The surface that this antibody Fv covered on NTF2-related export protein ran across helices, strands and their connecting loops. It combined a patch of aromatic and other hydrophobic side chains with asparagines, arginines and glutamates.

Target sequence: MASVDFKTYVDQACRAAEEFVNVYYTTMDKRRRLLSRLYMGTATLVWNGNAVSGQESLSEFFEMLPSSEFQINVVDCQPVHDEATPSQTTVLVVICGTVKFEGNKQRDFNQNFLLTAQASPSNTVWKIASDCFRFQDWAS

Starting Fv: VH: EVTLKESGPALVKPTQTLTLTCTFSGFSLSNLIVGIGWIRQPPGKALEWLANIMVDDITTYNPSLKNRLTISKDTSKNQVVLTMTNMDPVDTATYYCARLYKPNFDVWGQGTMVTVSS VL: DIQMTQSPSSLSASVGDRVTITCLASEDIYNRLAWYQQKPGKAPKLLIYAADKLESGVPSRFSGSGSGTDYTLTISSLQPEDFATYYCQQYEGMRYTFGGGTKVEIK

Computed backbone of the complex, before any changes:
């Protein structure tokens, strides 16, 4: 049976997710105004335990953050099992890295995305459905 | 009802450090889209932004004054503190604190006049 | 830093007049613009945010417009309580810059 394909399956599913991560942090650092467009209209963020929901509120929050320099150290991803998301193709993405907000000290962070595939005529468009962000050396 | 009130010395000598306290009520700084900012206005002149603080102690500073300013908060007392070092007569102004909400200054304190004079 | 050039610096008007105040940004600010009213001895009061959105409790005779670098505050029919100084303020990129102000005086 194709159990040997599991690693290949994970690798293939995560290629688009890793490209999305590159776009995400480039947008976060260079084109902050456009960041909320990478989220679904009903997306949720939990930022250091504080919740915000919806593209409009996310945009308002992101615009309050200073200019940033993100460095990504590790990205892990896998497709979510169909039993957990039976009607929607989703990918779990786990990110570890550092961020320096202008005027603030550098901090370690972890961030997790649930990415969902959006069908389009020409290609798959990935959007964030759920986002969890936490400073590792600060708020906990 | 959202309120903010500035407190601190009315008179400061040149080279001294100014410390201002903003005491607020009716909102929480644990809210992701809420912060506190400081703005000053020299007599008869335009407004000048100084600094903001928001959730997780994320701060922003006016670049022209960055090395002179420190902003911090004490959420147990509903207070935000601004310090400004090396005061000069040109720093004579009314100093306001204001609520930063969905990056606008929607509620302001009354302001406190600070005179810097020998 | 984004500079804001506000004009005119002052104007005289009568009750009932239509008043227009202009702000020019040194670069695109993507509608991240607020307007404030300030009366003598008082703190500023937010009127307009996001270039054209009216703050709660602000009379509908106030309106904002513009895009890119060019922004306008309009008072459609000036009232006695509107004699004040008006400031525009950009907030693009968490860098806050105010215009020089426009003093609206009774004629």
């Amino acid at each position: 049976m194709a159990s040997v394909d599991f690693k290949t399956y994970v690798d293939q599913a995560c290629r688009a997710a890793e490209e999305f991560v590159n776009v995400y942090y480039t947008t976060m650092d260079k084109r902050r105004r456009l960041l909320s467009r990478l989220y679904m209209g009903t997306a949720t963020l939990v930022w250091n335990g504080n919740a915000v929901s919806g593209q409009e509120s996310l945009s308002e929050f992101f615009e309050m953050l200073p200019s940033s320099e993100f460095q990504i150290n590790v990205v892990d991803c896998q497709p979510v099992h169909d039993e957990a998301t039976p009607s929607q193709t989703t990918v779990l993405v786990v990110i570890c890295g550092t961020v320096k907000f202008e005027g603030n000290k550098q901090r370690d962070f972890n961030q997790n995305f649930l990415l969902t595939a959006q069908a389009s005529p020409s290609n798959t468009v990935w959007k964030i459905a759920s986002d969890c962000f936490r400073f590792q050396d600060w708020a906990s | 009802e959202v309120t903010l009130k500035e407190s601190g010395p009315a008179l400061v000598k040149p080279t001294q450090t100014l410390t201002l306290t903003c005491t607020f009520s009716g909102f929480s700084l644990s809210n992701l889209i809420v912060g506190i900012g400081w703005i000053r206005q020299p007599p008869g002149k335009a407004l000048e932004w100084l600094a903001n603080i928001m959730v997780d102690d994320i701060t922003t500073y006016n670049p022209s004054l960055k090395n002179r300013l420190t902003i911090s908060k004490d959420t147990s007392k509903n207070q935000v503190v601004l310090t400004m070092t090396n005061m000069d007569p040109v720093d004579t102004a009314t100093y306001y604190c204001a609520r930063l909400y969905k990056p606008n200054f929607d509620v302001w304190g009354q302001g406190t006049m600070v005179t810097v004079s020998s | 830093d984004i500079q804001m050039t506000q004009s005119p610096s002052s104007l005289s008007a009568s009750v009932g007049d239509r008043v227009t105040i202009t702000c020019l940004a040194s670069e695109d600010i993507y509608n991240r613009l607020a307007w404030y009213q300030q009366k003598p001895g008082k703190a500023p009061k937010l009127l307009i945010y996001a270039a054209d959105k009216l703050e709660s409790g602000v009379p509908s005779r106030f309106s904002g417009s513009g895009s890119g670098t060019d922004y306008t505050l309009t008072i459609s029919s000036l009232q006695p309580e509107d004699f004040a100084t008006y400031y525009c303020q950009q907030y693009e990129g968490m860098r806050y810059t105010f215009g020089g102000g426009t003093k609206v005086e009774i004629k």

All structures here were predicted, and every outcome came from computed assessments of their interfaces, with nothing measured. Binder residues carry H: or L: for the heavy or light chain and are numbered sequentially along each chain; target residues have no prefix. Each trial was compared with its parent, the best design up to that point.

Trial 1 combined H:D56->Q, L:Y30->Q and L:R32->H. In CDR-H2, H:D56 hydrogen-bonded to W47 and N48, lay against F135 and made a backbone hydrogen bond with R107. Both light-chain residues touched R33, and L:R32 formed a salt bridge with E63. The variant ranked level with the parent. H:Q56 lost the bonds to W47 and N48 but still packed there and kept the R107 bond. L:Q30 hydrogen-bonded to R33, and L:H32 to R33 and E63. Relief of the repulsion between L:R32 and R33 may have offset the losses.

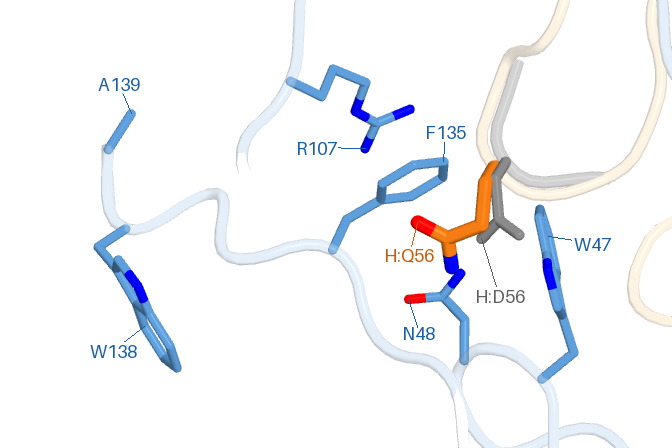
H:D56->Q beside W47, N48, R107 and F135, with the old side chain gray, the new one orange and target residues blue. Only one of the repeated predictions is pictured each time, with dashes for its possible hydrogen bonds; the text follows the consensus of the predictions, so the two can differ.

Trial 2 made H:P103->Y in CDR-H3, where proline rested on M64. The result was a predicted loss. Tyrosine reached E60, E63 and M64 and hydrogen-bonded to the E60 backbone, but H:M54 let go of F61 and L65. The larger ring may have gained its contacts at the expense of the surrounding fit.

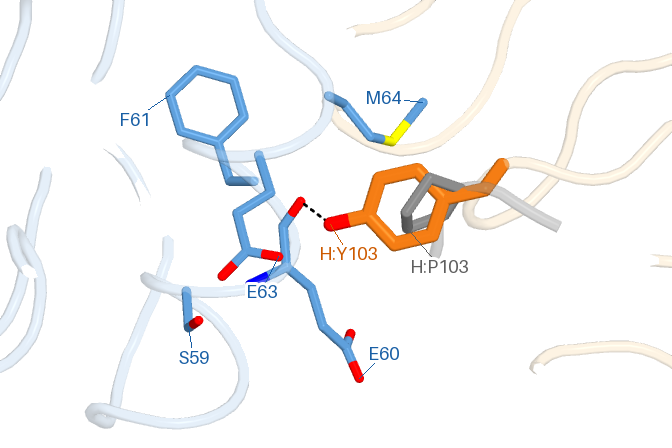
H:P103->Y with E60, F61, E63 and M64.

In CDR-H1, H:I33 lay against the helical residues E60 and F61. Trial 3, H:I33->M, left predicted binding about the same. Methionine kept both partners and added S57, while H:M54 lost F61 and L65, apparently an even exchange.

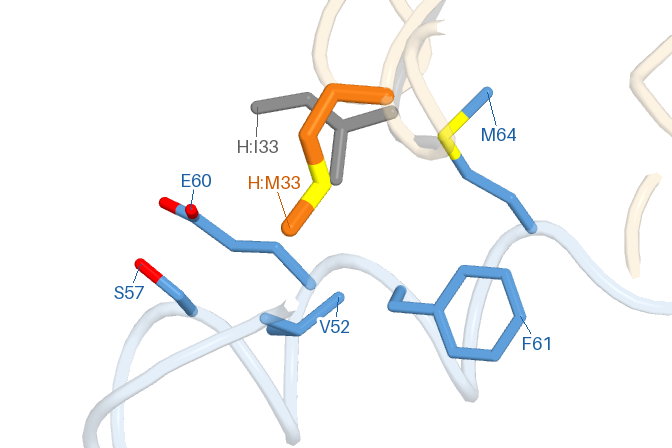
H:I33->M near S57, E60, F61 and M64.

Trial 4 brought together H:M54->L, H:I58->W and L:R95->H. H:M54 had touched F61, M64 and L65, H:I58 had met P66 and F135, and L:R95 had paired with E102. This design ranked far lower and could not be placed reliably on the target. Tryptophan may have been too bulky, but there were no dependable contacts to assign blame with.

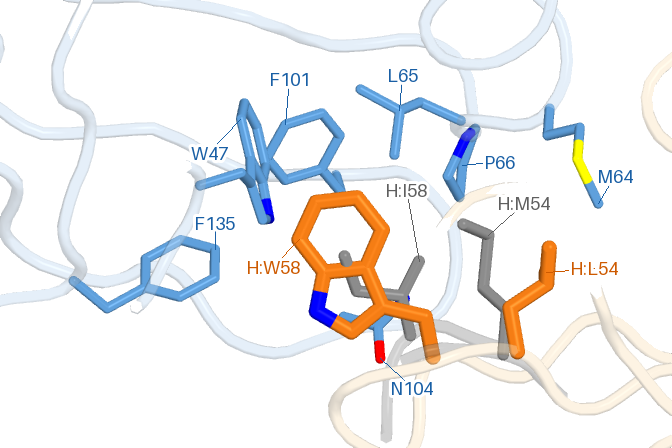
H:I58->W and H:M54->L among M64, L65, P66, F101 and F135.

Trial 5 introduced H:L32->P, replacing a CDR-H1 leucine nestled among W47, N50, V52 and F61. The ranking hardly moved. Proline kept all of these except W47, suggesting that a compact nonpolar ring covered enough of the patch.

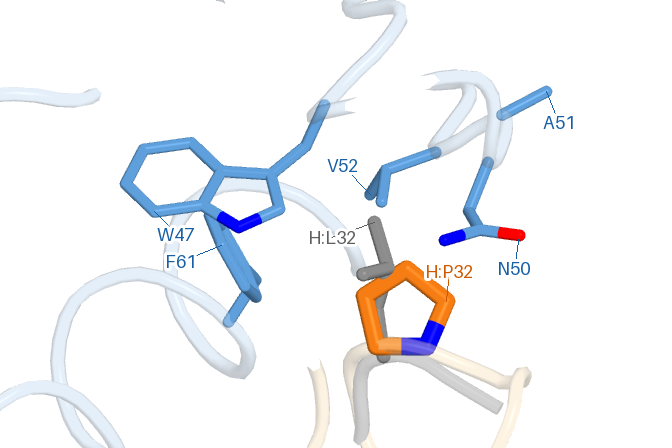
H:L32->P with W47, N50, V52 and F61.

The salt bridge from CDR-L3 to E102 belonged to L:R95, and trial 6 made L:R95->G. This was neither a predicted gain nor a loss. Glycine had no lasting contact, and the bridge from L:E92 to R33 also disappeared. These charge pairs probably contributed little, as often happens where water competes for them.

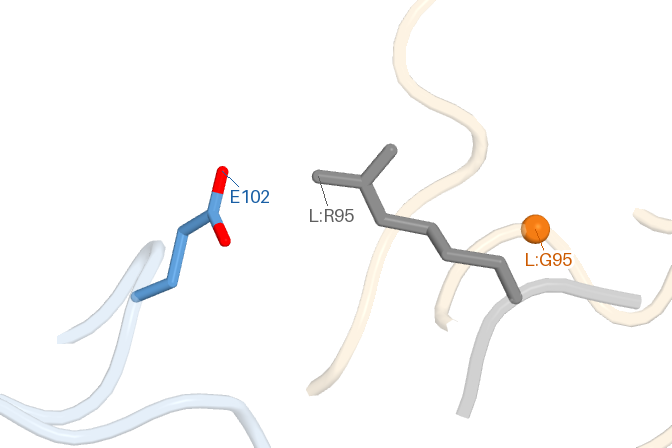
L:R95->G opposite E102.

Trial 7 tried H:D57->I at a CDR-H2 position that only grazed N104. It was predicted to destabilize the complex. Isoleucine settled against N48 and F135, and nearby binder residues gained packing, but H:D56 lost its hydrogen bonds to W47 and N48, and H:M54 left L65. The new side chain may have intruded on the site H:D56 occupied.

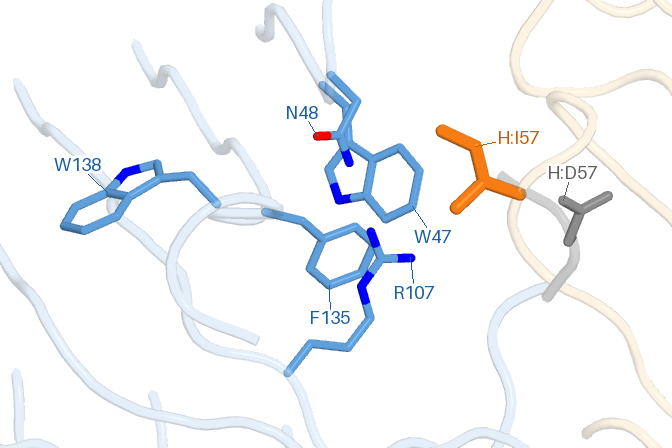
H:D57->I near W47, N48, R107 and F135.

Trial 8 joined H:D57->I to H:S30->R and L:Y30->F. In the parent, H:D57 and H:S30 skimmed N104 and N50, respectively, and L:Y30 hydrogen-bonded to R33. The combination was a poorer predicted binder. H:R30 gained hydrogen bonds to N50 and the G49 backbone, L:F30 kept only packing against R33, and H:I57 scarcely reached the target. H:D56 and H:M54 suffered the same losses as in trial 7, which pointed toward the shared substitution.

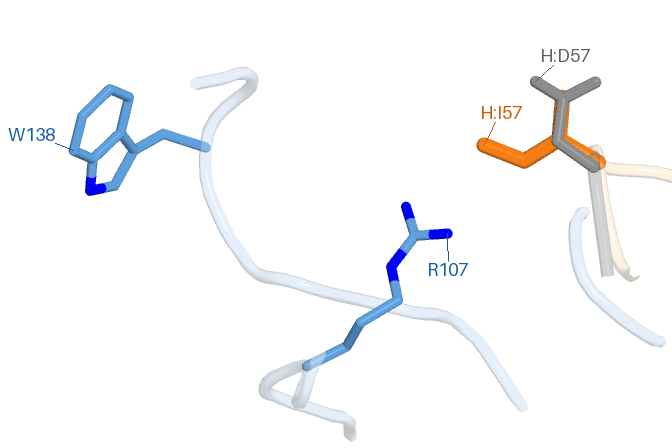
H:D57->I with R107 and W138.

Trial 9 comprised H:V34->E, H:K102->Y and L:R95->K. The valine brushed M64, while H:K102 and L:R95 made salt bridges with E60 and E102. A large predicted loss followed, with no trustworthy binding arrangement. Adding an acid and removing a lysine near a helix bearing E60 and E63 may have been electrostatically costly, though neither change was tested alone.

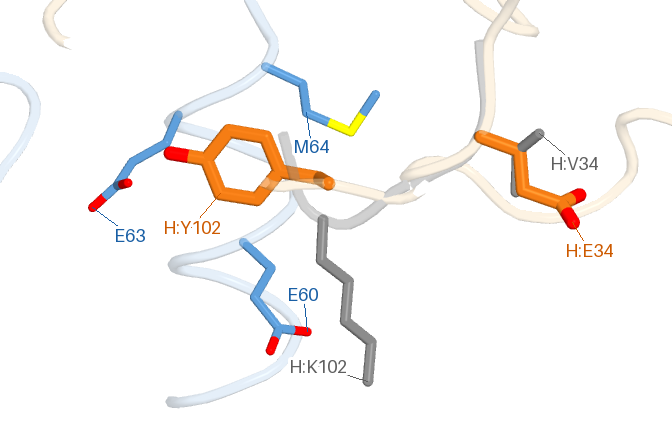
H:K102->Y and H:V34->E, laid onto the parent's pose, beside E60, E63 and M64.

Trial 10 returned to the leucine touching W47, N50, V52 and F61, with H:L32->H. It ranked about even with the parent. Histidine retained only N50, H:I33 and H:M54 lost some packing, and H:I58 picked up F101. The contacts did not explain why this cost so little.

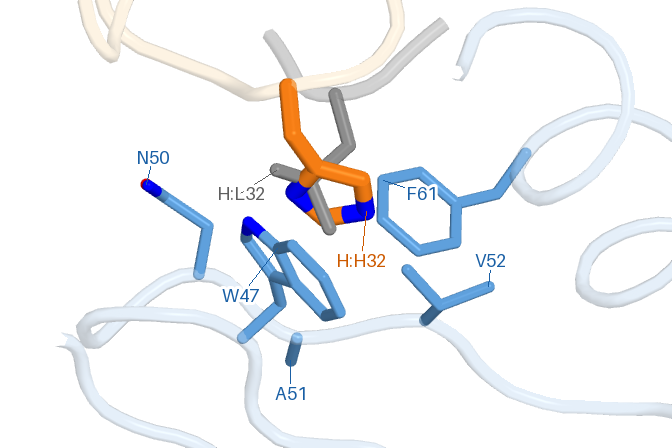
H:L32->H with W47, N50, V52 and F61.

Trial 11 made H:T59->V in CDR-H2, where threonine hydrogen-bonded to the loop residue N104 through both backbone and side chain. The substitution was predicted to stabilize the complex, and this design became the parent. Valine kept the backbone bond and added nothing, so the contacts left the gain unexplained. One possibility is that a similarly branched side chain held the backbone in place without a hydroxyl to strip of water.

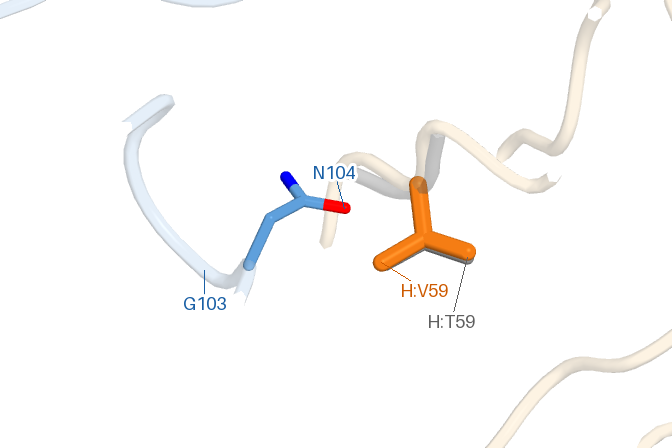
H:T59->V beside G103 and N104.

With H:V59 carried forward, trial 12 applied H:D56->T to the aspartate that engaged W47, N48, R107 and F135. The variant ranked lower. Threonine made only glancing contact with W47, N48 and N50, losing the F135 packing and the R107 bond. Glutamine had preserved both in trial 1, so reach and shape seemed more important here than charge.

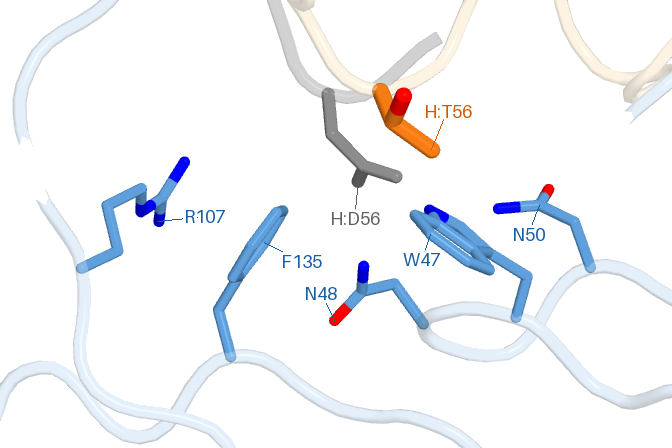
H:D56->T among W47, N48, N50, R107 and F135.

Trial 13 combined H:L32->F, H:M54->Y and L:Y30->W. The leucine sat on the patch around W47, the methionine spanned F61, M64 and L65, and the tyrosine leaned on R33. This was a far poorer predicted binder. H:F32 lost W47, H:Y54 held only M64, bonding to its backbone, and L:W30 stayed on R33. H:I33 also came away from E60 and F61, suggesting that the larger rings together pried the heavy chain from the helix.

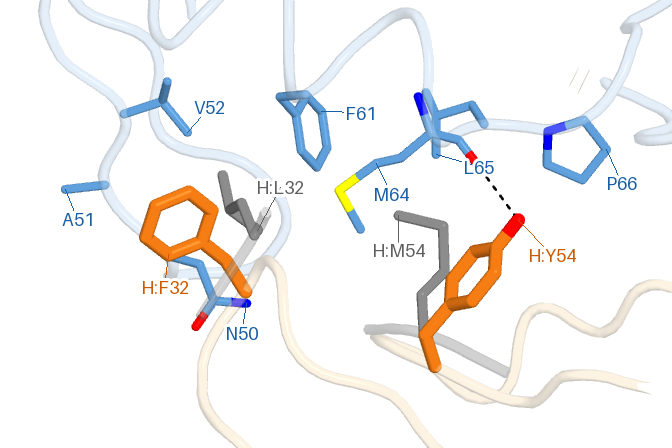
H:L32->F and H:M54->Y with N50, V52, F61, M64 and L65.

Trial 14 made H:S30->N, H:I33->V and H:M54->A. Serine had grazed N50, isoleucine had met E60 and F61, and methionine had covered F61, M64 and L65. Predicted binding was essentially unchanged. H:N30 and H:V33 kept the old partners, while H:A54 hardly reached M64. New contacts from H:P103 to E63 and L:M94 to P66 may have compensated; in this combination, the long methionine was dispensable.

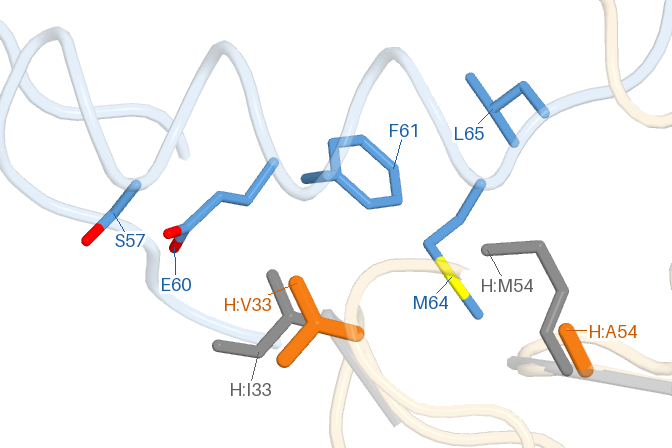
H:I33->V and H:M54->A along E60, F61, M64 and L65.

Trial 15 grouped H:I33->V with H:F105->L and L:G93->Y. The isoleucine touched E60 and F61, whereas the other positions, in CDR-H3 and CDR-L3, had no consistent target contact. The design ranked higher and became the parent, with all three substitutions retained. L:Y93 spread over the target's R32, P66 and S67, H:V33 added M64, and H:L105 stayed out of contact. H:M54 shifted from F61 and M64 to P66, which H:T60 also met. The tyrosine's new surface was a plausible source of the gain, but no variant isolated it.

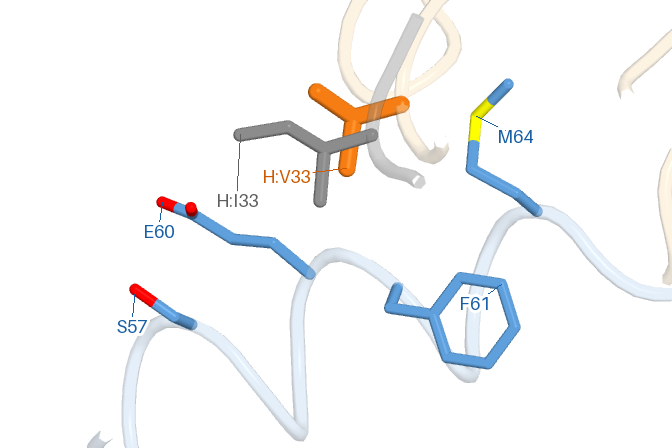
H:I33->V near S57, E60, F61 and M64.

In this parent H:L32 touched W47, N50 and F61, and trial 16 tested H:L32->Y. It produced a predicted loss. Tyrosine kept the same partners, but neighboring H:V33 lost F61, perhaps because the larger ring displaced the loop.

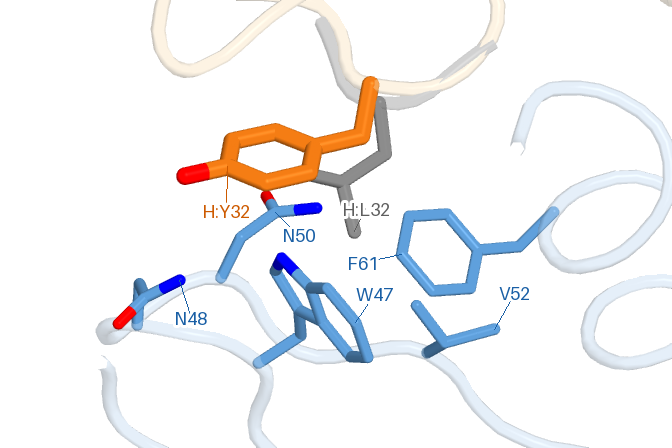
H:L32->Y with W47, N48, N50, V52 and F61.

Trial 17 put H:L32->N at the same site against W47, N50 and F61. It was predicted to destabilize the complex greatly. Asparagine hydrogen-bonded to N50 and touched V52 and F61 but lost W47, and the packing around M64 rearranged. A polar amide may have suited this largely hydrophobic patch poorly, although histidine's tolerance in an earlier parent suggested that context mattered too.

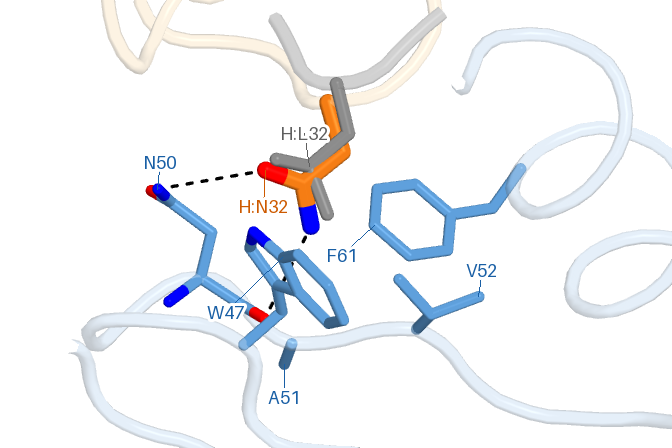
H:L32->N with W47, N50, V52 and F61.

The best design overall came from trial 15. It carried H:I33->V, H:T59->V, H:F105->L and L:G93->Y, ranked far higher than the start, and had a confidently predicted interface.

Its sequence: VH: EVTLKESGPALVKPTQTLTLTCTFSGFSLSNLVVGIGWIRQPPGKALEWLANIMVDDIVTYNPSLKNRLTISKDTSKNQVVLTMTNMDPVDTATYYCARLYKPNLDVWGQGTMVTVSS VL: DIQMTQSPSSLSASVGDRVTITCLASEDIYNRLAWYQQKPGKAPKLLIYAADKLESGVPSRFSGSGSGTDYTLTISSLQPEDFATYYCQQYEYMRYTFGGGTKVEIK

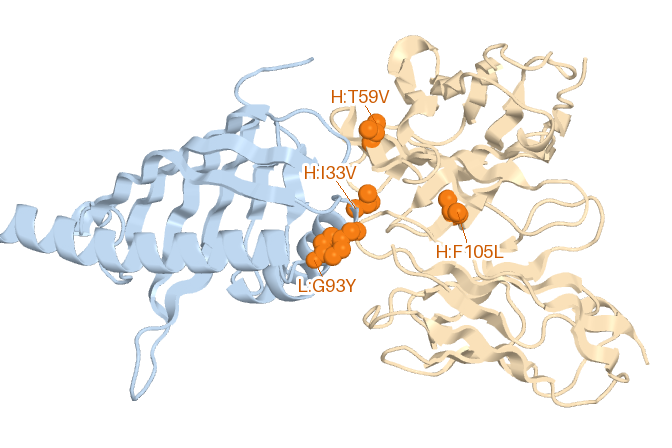
The whole final complex, with the target pale blue, the binder pale orange and side chains that differ from the start as orange spheres.

The predictions favored modestly sized nonpolar side chains over the target's hydrophobic patch: H:L32 against W47 and F61, H:V33 and H:L100 at M64, and H:I58 among P66, F101 and F135. In CDR-H2, they favored an H:56 side chain able to reach N48 and F135 while preserving the backbone bond with R107, aspartate over isoleucine at H:57, and valine at H:59. The best design also laid an aromatic L:Y93 across R32, P66 and S67 and kept positive charges opposite E60 and E63, though these features were never tested singly. The salt bridge to E102 appeared optional.

The predictions disfavored tyrosine or asparagine at H:32, tyrosine at H:103, threonine at H:56, and combinations that crowded in large rings or made the binder more negative near the acidic helix. Extra contacts at one position often brought no predicted benefit when nearby residues lost theirs.